Biochemist: The target is the VPS37 C-terminal domain-containing protein from Caenorhabditis.

Target sequence: MATQLEAMHMELARMDQELADLEVQLVDAHNDFDEFVGDFIDRGLPIQEGDFPDFLEHVDRIITLKERQNALEDRKAALERRVSDSCLVSPCPRLF

Starting minibinder: MKEKEMKQMEKIFNRAADYVDSKDDEEGKKKVDKLKDYFDKIKKKNLSDEERQLYYIDIGYIISSIMDPEGPNSPNSEEVLKRLDKLVEELEE

Structure prediction before any mutation:
């Protein structure tokens, strides 16, 4: 029981690191997207036909990262609930 | 603009709509509803491939702001809703 609880806390710490990494990736994805389309939107220049698949990839990356972030946040919340429940069933040992 | 790319845009829109529904985001739902109306009108219009791509670029940018409204360069909800109203007005000319 105690080693399983330690494993749960280590998994929570790993999930926190993954969320931090996802946030960095999301900021990078937004900056890459803005750089890709910035000249086109600001100046009214058309994206050429060959560039449109790359445009769609940028949008897809932001969506994918948000979906991953949301799924990981849900998994983390579920694990936090399990840890909390485990802490509530830890009675003090009796001398006998 | 190829049929494959139009289908990819529809999949992207549907993923954004599903995400917003899962988050119970009332403002996001308003944006998605307006965007769906706009997207459906663009599909029915006889636009050149180049014209359609310009509208789809605006849609893609709006989708990214719906997915991540707190992103570093995302416009606020009022700006998004005003942009969508302007885009619909331009289509009706």
């Amino acid at each position: 029981m105690a080693t399983q609880l330690e494993a749960m806390h280590m998994e929570l710490a790993r999930m926190d690191q993954e969320l931090a990494d996802l946030e960095v990736q999301l900021v990078d994805a937004h900056n890459d997207f803005d750089e890709f389309v910035g000249d086109f939107i600001d100046r009214g220049l058309p994206i050429q036909e060959g560039d449109f698949p790359d445009f769609l990839e940028h949008v897809d990356r932001i969506i994918t990262l948000k979906e991953r972030q949301n799924a990981l946040e849900d998994r983390k919340a579920a694990l936090e609930r399990r840890v909390s429940d485990s802490c509530l069933v830890s009675p003090c040992p009796r001398l006998f | 603009m190829k049929e494959k790319e139009m289908k990819q845009m529809e999949k992207i829109f549907n993923r954004a709509a599903d995400y917003v529904d899962s988050k119970d985001d009332e403002e996001g739902k308003k944006k998605v509803d307006k965007l769906k109306d706009y997207f459906d009108k663009i599909k029915k219009k006889n636009l050149s491939d180049e014209e359609r791509q310009l509208y789809y670029i605006d849609i893609g940018y709006i989708i990214s702001s719906i997915m991540d409204p707190e992103g570093p360069n995302s416009p606020n909800s009022e700006e998004v809703l005003k942009r969508l109203d302007k885009l619909v007005e331009e289509l009706e000319e």

Structural biologist: All the structures and binding effects here are computed predictions, not measurements.

Biochemist: Can G to Y at position 71 of the binder be regarded as beneficial?

Structural biologist: Yes, it is predicted to be beneficial. The loop glycine only grazes target H30. Tyrosine rests against it and hydrogen-bonds to target N31, probably helped by pairing a broad ring with a polar tip. This becomes the baseline.

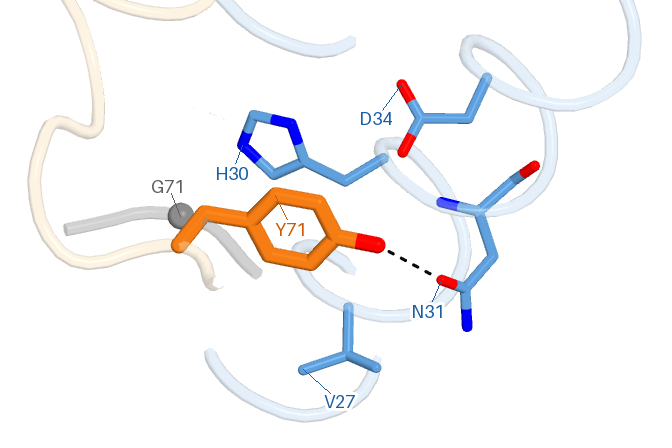
G to Y at position 71 near target H30 and N31, with the old residue gray, the new orange and the target blue. In every panel, a dashed line is a polar contact in that particular model; some don't hold up in repeat predictions, and the text doesn't count them.

Biochemist: Do E to V at position 5, Y to L at 19 and R to E at 83 help or harm?

Structural biologist: They harm predicted binding greatly. Valine keeps target F52 but loses P53 and L56, while leucine still reaches target K66 and N70. Glutamate cannot donate the arginine's hydrogen bond to the target's I41 backbone. No single edit can be blamed.

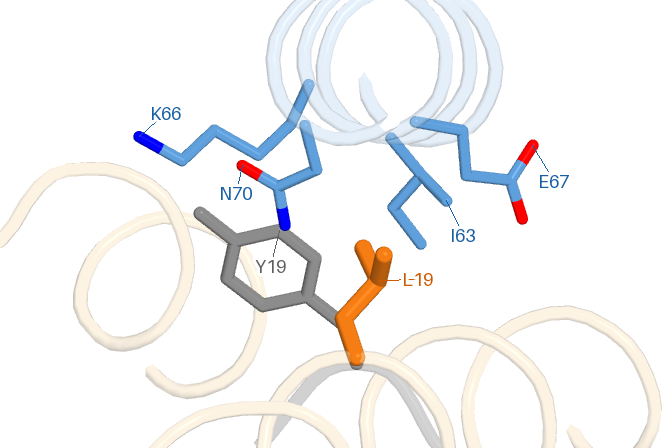
Y to L at position 19, with target K66, E67 and N70.

Biochemist: M to R at position 9, R to I at 15 and Y to E at 56: good idea or bad?

Structural biologist: Bad; predicted binding collapses, with no reliable pose. In the baseline, binder R15 forms salt bridges with target D60 and E67, which isoleucine cannot do. The other edits put charges where the binder meets target L56 and F52, both hydrophobic. Any of these could matter.

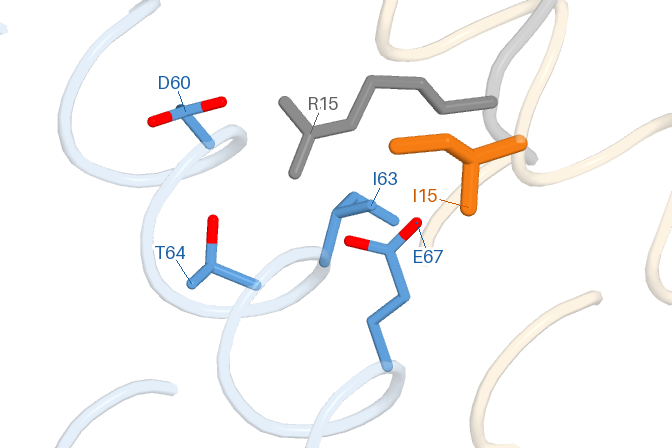
R to I at position 15, with target D60, T64 and E67.

Biochemist: Are I to L at position 63 and R to V at 83 beneficial?

Structural biologist: No, they are predicted to be very detrimental. The binder's isoleucine packs against the target's own I63, whereas the differently branched leucine hardly reaches it. Valine gives up the hydrogen bond to the target's I41 backbone. Both replacements of R83 accompany large drops, though neither is tried alone.

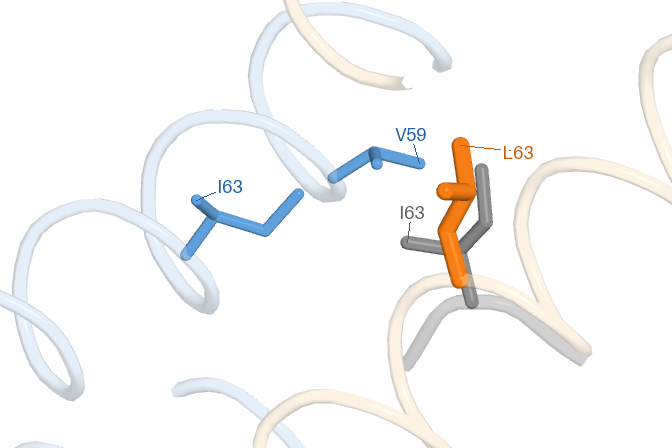
I to L at position 63, with target V59 and I63.

Biochemist: Tell me plainly whether Y to D at position 71 helps or harms.

Structural biologist: It harms predicted binding. Aspartate hydrogen-bonds to target H30, but loses N31 and sits near target D34. The lost bonds and the repulsion between acids probably outweigh the gain.

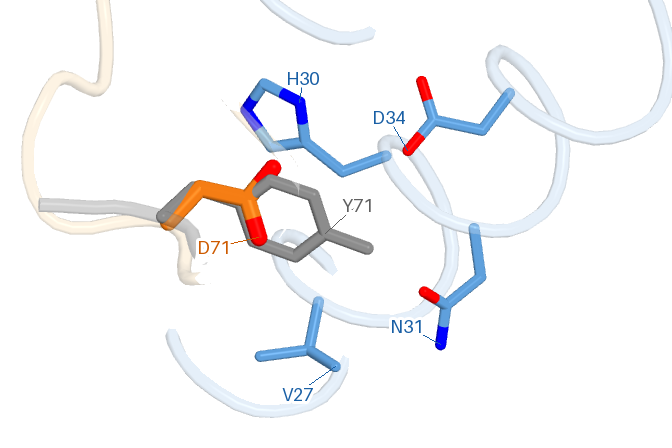
Y to D at position 71, with target H30, N31 and D34.

Biochemist: Is it a good idea to combine Q to L at position 8, I to W at 57 and Y to N at 71?

Structural biologist: A bad one; predicted binding drops sharply. Leucine meets target L56 just as glutamine does. Tryptophan keeps target I47 and F55 and adds F36, V37 and F40, while asparagine loses the bonds to target N31. Wider hydrophobic contact is no guarantee of a better design.

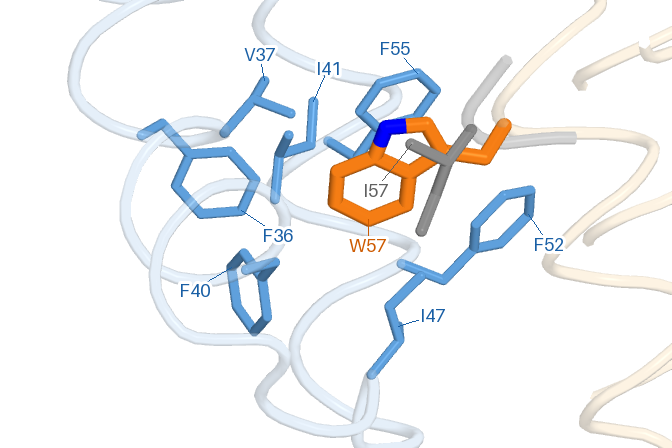
I to W at position 57, with target F36, V37, F40, I47 and F55.

Biochemist: Can Q to K at position 8 and S to R at 64 be considered beneficial?

Structural biologist: Yes, the pair improves predicted binding and enters the baseline. Lysine keeps target L56 and adds a salt bridge to E57. Serine touches only target F33; arginine also packs against H30 and I62, hydrogen-bonds to H30 and pairs with D34. Both seem suited to this surface, laying a long stem over hydrophobic residues and ending in a positive charge beside an acid.

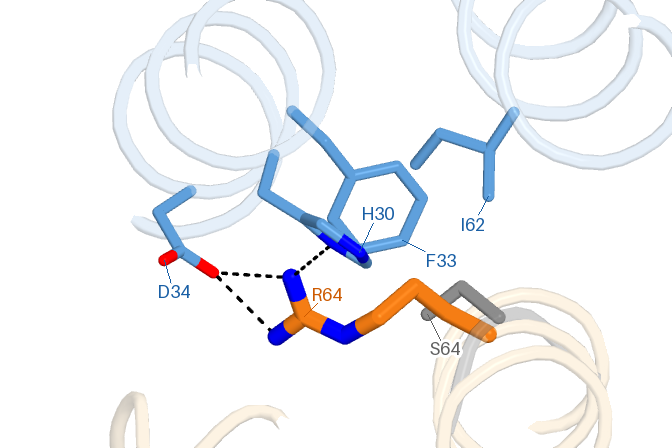
S to R at position 64, with target H30, F33, D34 and I62.

Biochemist: Do E to D at position 5 and D to V at 68 help or harm?

Structural biologist: They do great harm in the prediction. The shorter acid at 5 loses target P53. Valine in the loop forfeits a hydrogen bond to target H30 and a salt bridge to K66. That looks the larger loss, even with binder E70 now pairing with target K66, but this round cannot separate the edits.

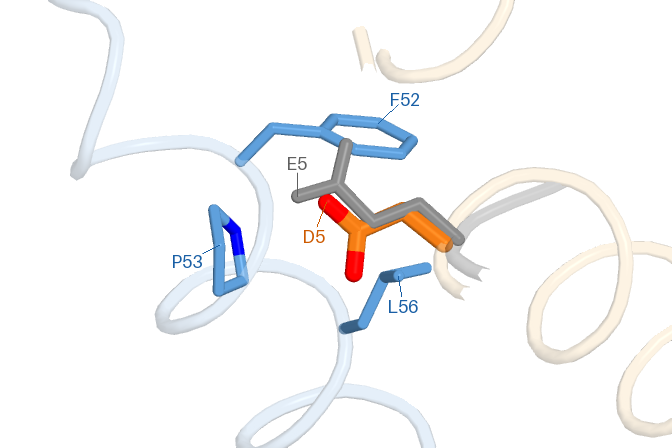
E to D at position 5, with target F52, P53 and L56.

Biochemist: R to Y at position 15, I to V at 57 and Y to S at 71: good or bad?

Structural biologist: Very bad for predicted binding, and no dependable pose emerges. The edits remove the charge facing target D60 and E67, shorten the side chain among target F40, I41, F52 and F55, and take the ring off target H30. Their separate costs are unknown.

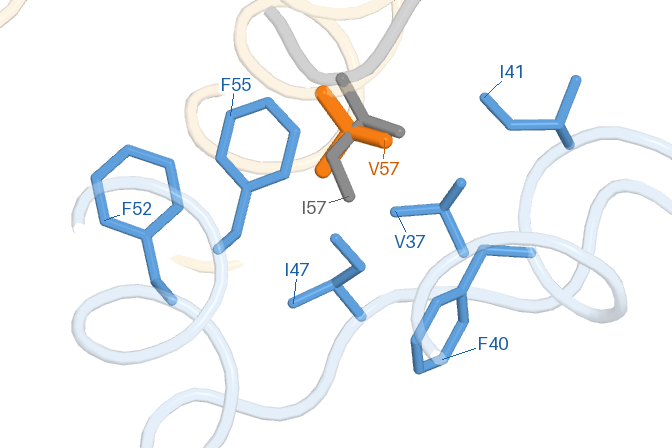
I to V at position 57, with target F40, I41, F52 and F55.

Biochemist: Is L to N at position 54 beneficial?

Structural biologist: No, it is predicted to be inconsequential. Leucine leans on target I47, in a loop, and asparagine merely brushes it, so that contact apparently contributes little. The baseline keeps leucine.

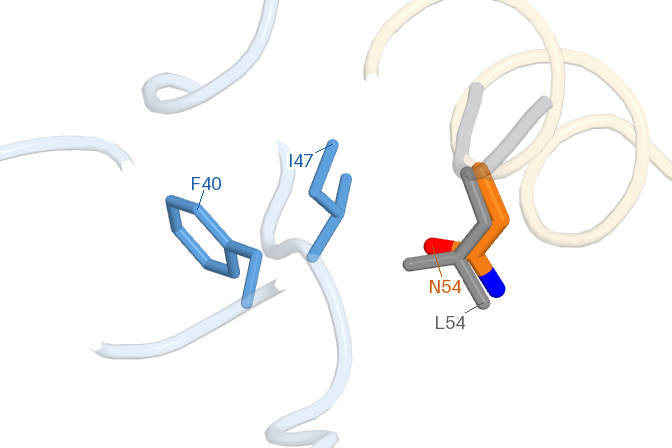
L to N at position 54, with target F40 and I47.

Biochemist: Do M to W at position 1, I to W at 12 and R to L at 15 help or harm?

Structural biologist: They harm predicted binding severely, leaving no trustworthy pose. Tryptophans could crowd target F52, where binder M1 sits, or L56, V59 and I63, where binder I12 sits. But every replacement of R15 comes with a lost pose, which suggests its salt bridges matter, although other edits are always present.

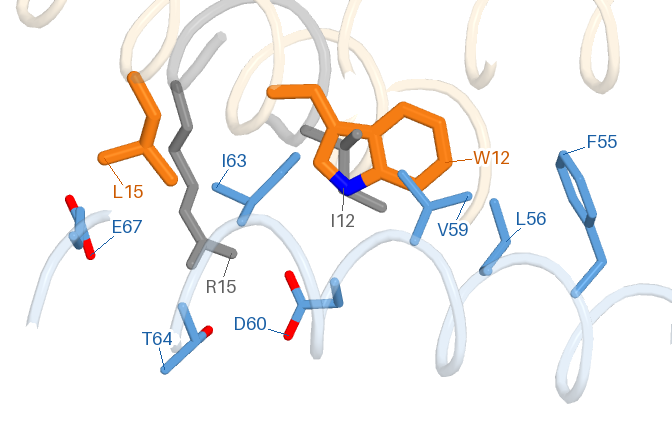
I to W at position 12 and R to L at 15, with target L56, V59, D60, I63 and E67.

Biochemist: Good idea or bad: Y to E at position 19, I to D at 57 and Y to F at 71?

Structural biologist: Bad; predicted affinity falls a long way. Glutamate loses target K66 and lands near E67, another acid. Aspartate abandons target F40, I41, F52 and F55, touching only I47, as might be expected of a charge in a greasy patch. Phenylalanine keeps target H30 but lacks the hydroxyl to bond with N31. Each is a plausible contributor.

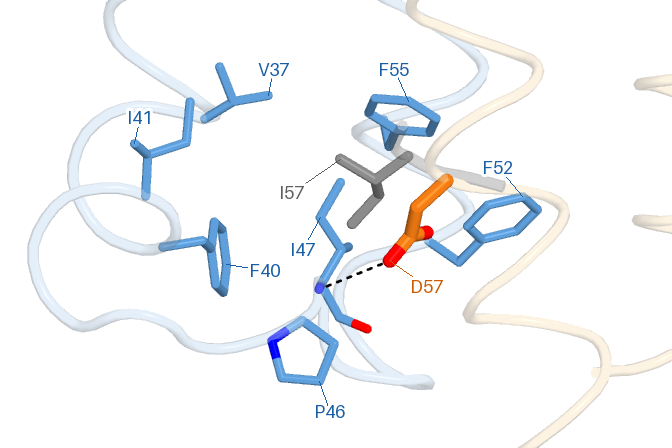
I to D at position 57, with target F40, I41, I47, F52 and F55.

Biochemist: Can R to D at position 64 be regarded as beneficial?

Structural biologist: No, it is predicted to be detrimental. Aspartate still hydrogen-bonds to target H30 and touches F33, but loses I62 and turns the salt bridge with D34 into a like-charge encounter. Arginine's charge and reach probably both count.

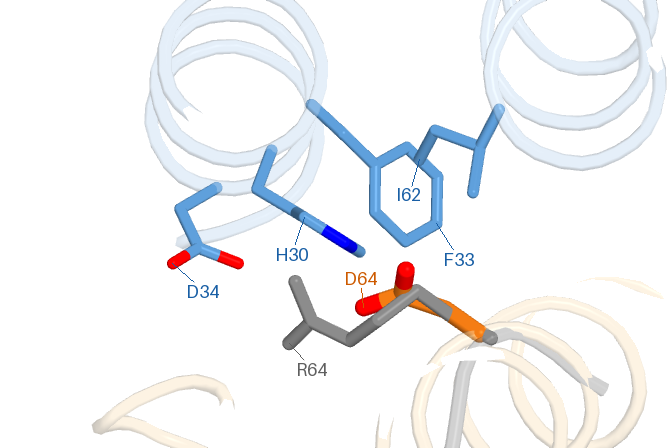
R to D at position 64, with target H30, F33, D34 and I62.

Biochemist: Tell me whether I to F at position 12, D to H at 58 and M to V at 67 help or harm.

Structural biologist: They help predicted binding, and all go into the baseline. Phenylalanine keeps target L56, V59 and I63 and extends to D60. Histidine packs against target I41, which aspartate scarcely touches, while valine loosens methionine's contact with target I63 and K66. Binder R83 also regains its bond to the target's I41 backbone. Better filling at 12 and 58 may explain the gain, but the credit belongs to the set.

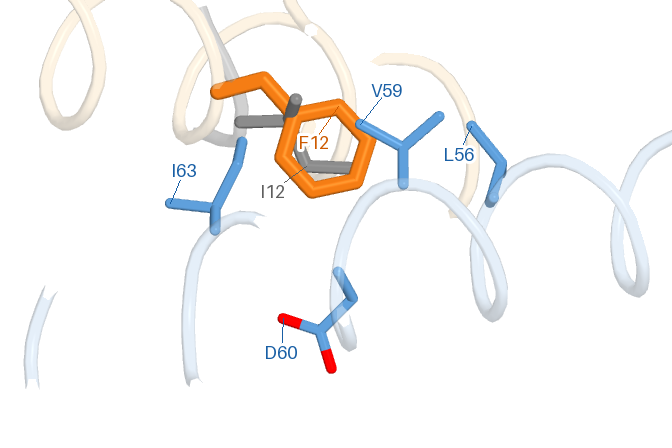
I to F at position 12, with target L56, V59, D60 and I63.

Biochemist: F to L at position 12 with K to H at 23: good idea or bad?

Structural biologist: Bad; modelled binding drops steeply. Leucine loses target L56, and histidine loses lysine's faint contact with target N70 and E73. Binder M9 also leaves target F52. This fits a useful role for the ring at 12, without isolating it.

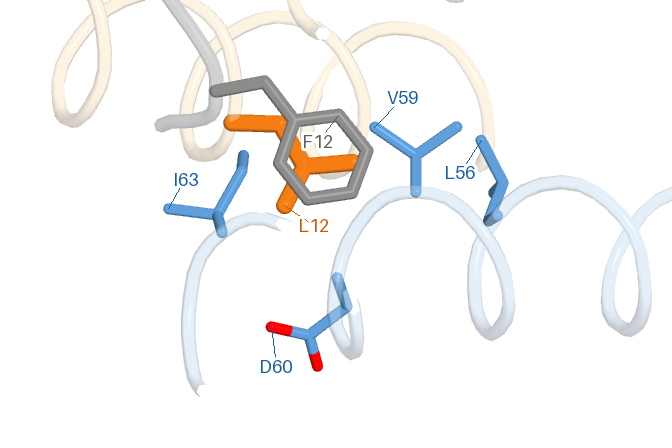
F to L at position 12, with target L56, V59, D60 and I63.

Biochemist: Is V to S at position 80 beneficial?

Structural biologist: No, the prediction is that it is detrimental. Neither residue, in the binder's fourth helix, steadily touches the target, so direct contacts don't explain it. Binder E5 and K8 slip off target L56, perhaps through a change in how the binder's helices sit together.

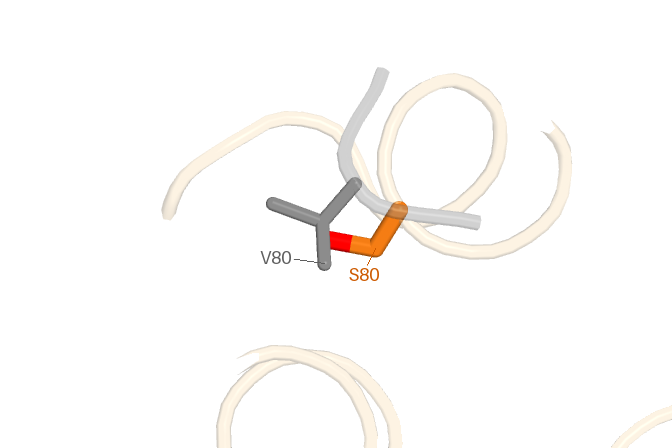
V to S at position 80, with the old binder laid onto the new pose and no target residue close enough to draw.

Biochemist: Do Y to F at position 56 and Y to G at 71 help or harm?

Structural biologist: They harm predicted binding badly. Either ring at 56 packs against target F52, but glycine loses target N31 and almost lets go of H30. Since this undoes the first round's gain, position 71 is the likelier cause, though the missing hydroxyl at 56 may contribute.

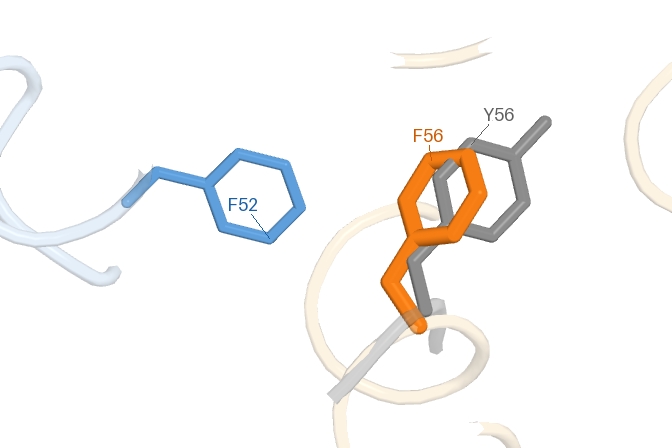
Y to F at position 56, with target F52.

Biochemist: Y to F at position 61, R to Q at 64 and Y to L at 71: good idea or bad?

Structural biologist: Bad; predicted binding falls heavily and the pose shifts. Phenylalanine keeps target F33 but trades I41 for V37 and F55. Glutamine loses target H30 and D34, and leucine loses target N31. Those polar contacts may help hold the binder in register.

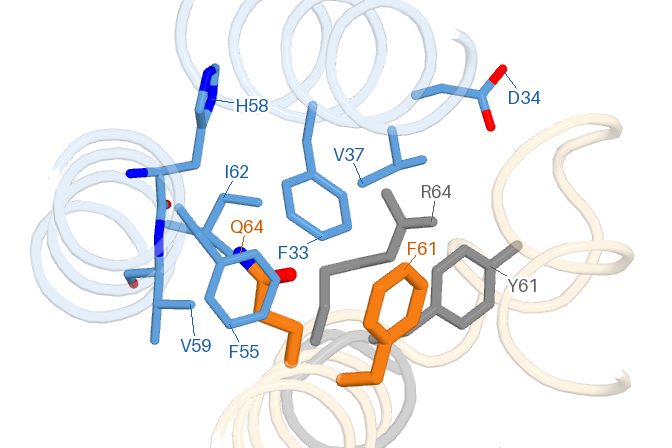
R to Q at position 64 and Y to F at 61, with target F33, D34, V37, F55 and V59.

Biochemist: Which design comes out best overall?

Structural biologist: The baseline from round fourteen, carrying K8, F12, H58, R64, V67 and Y71. It is predicted to bind far better than the start, with a confidently modelled interface.

Final sequence: MKEKEMKKMEKFFNRAADYVDSKDDEEGKKKVDKLKDYFDKIKKKNLSDEERQLYYIHIGYIIRSIVDPEYPNSPNSEEVLKRLDKLVEELEE

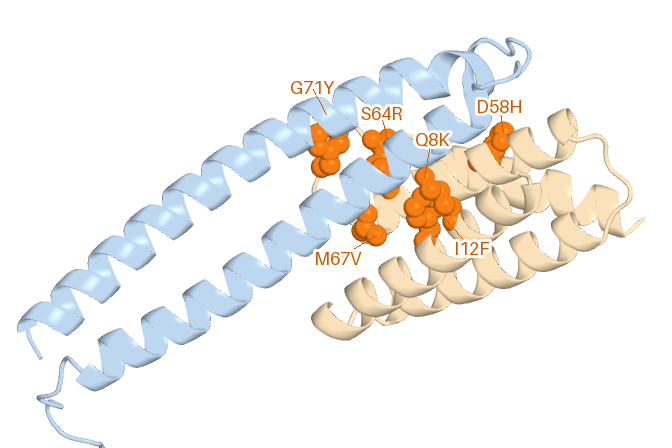
The final complex, with the target pale blue, the binder pale orange and the changed side chains as orange spheres.

Biochemist: What does this target want from a binder?

Structural biologist: The predictions favor a hydrophobic center bordered by matched polar groups, though much of the evidence comes from combined edits. In the center, binder F12 covers target L56, V59 and I63, and binder I57 sits among target V37, F40, I41, I47, F52 and F55. Binder M9 and Y56 meet target F52, while H58 and Y61 meet target I41.

Around that, they favor long positive side chains facing the target's acids: binder K8 to E57, R15 to D60 and E67, R64 to D34, and R83 to D42. In the binder's loop, D68 pairs with target K66, and Y71 offers a ring to target H30 and a hydrogen bond to N31.

They disfavor acids at binder positions 64 and 71, near target D34, and serine in place of V80. Less certainly, they argue against replacing R15, R83 or D68, or putting a charge at 57. Position 54 appears tolerant, at least of asparagine.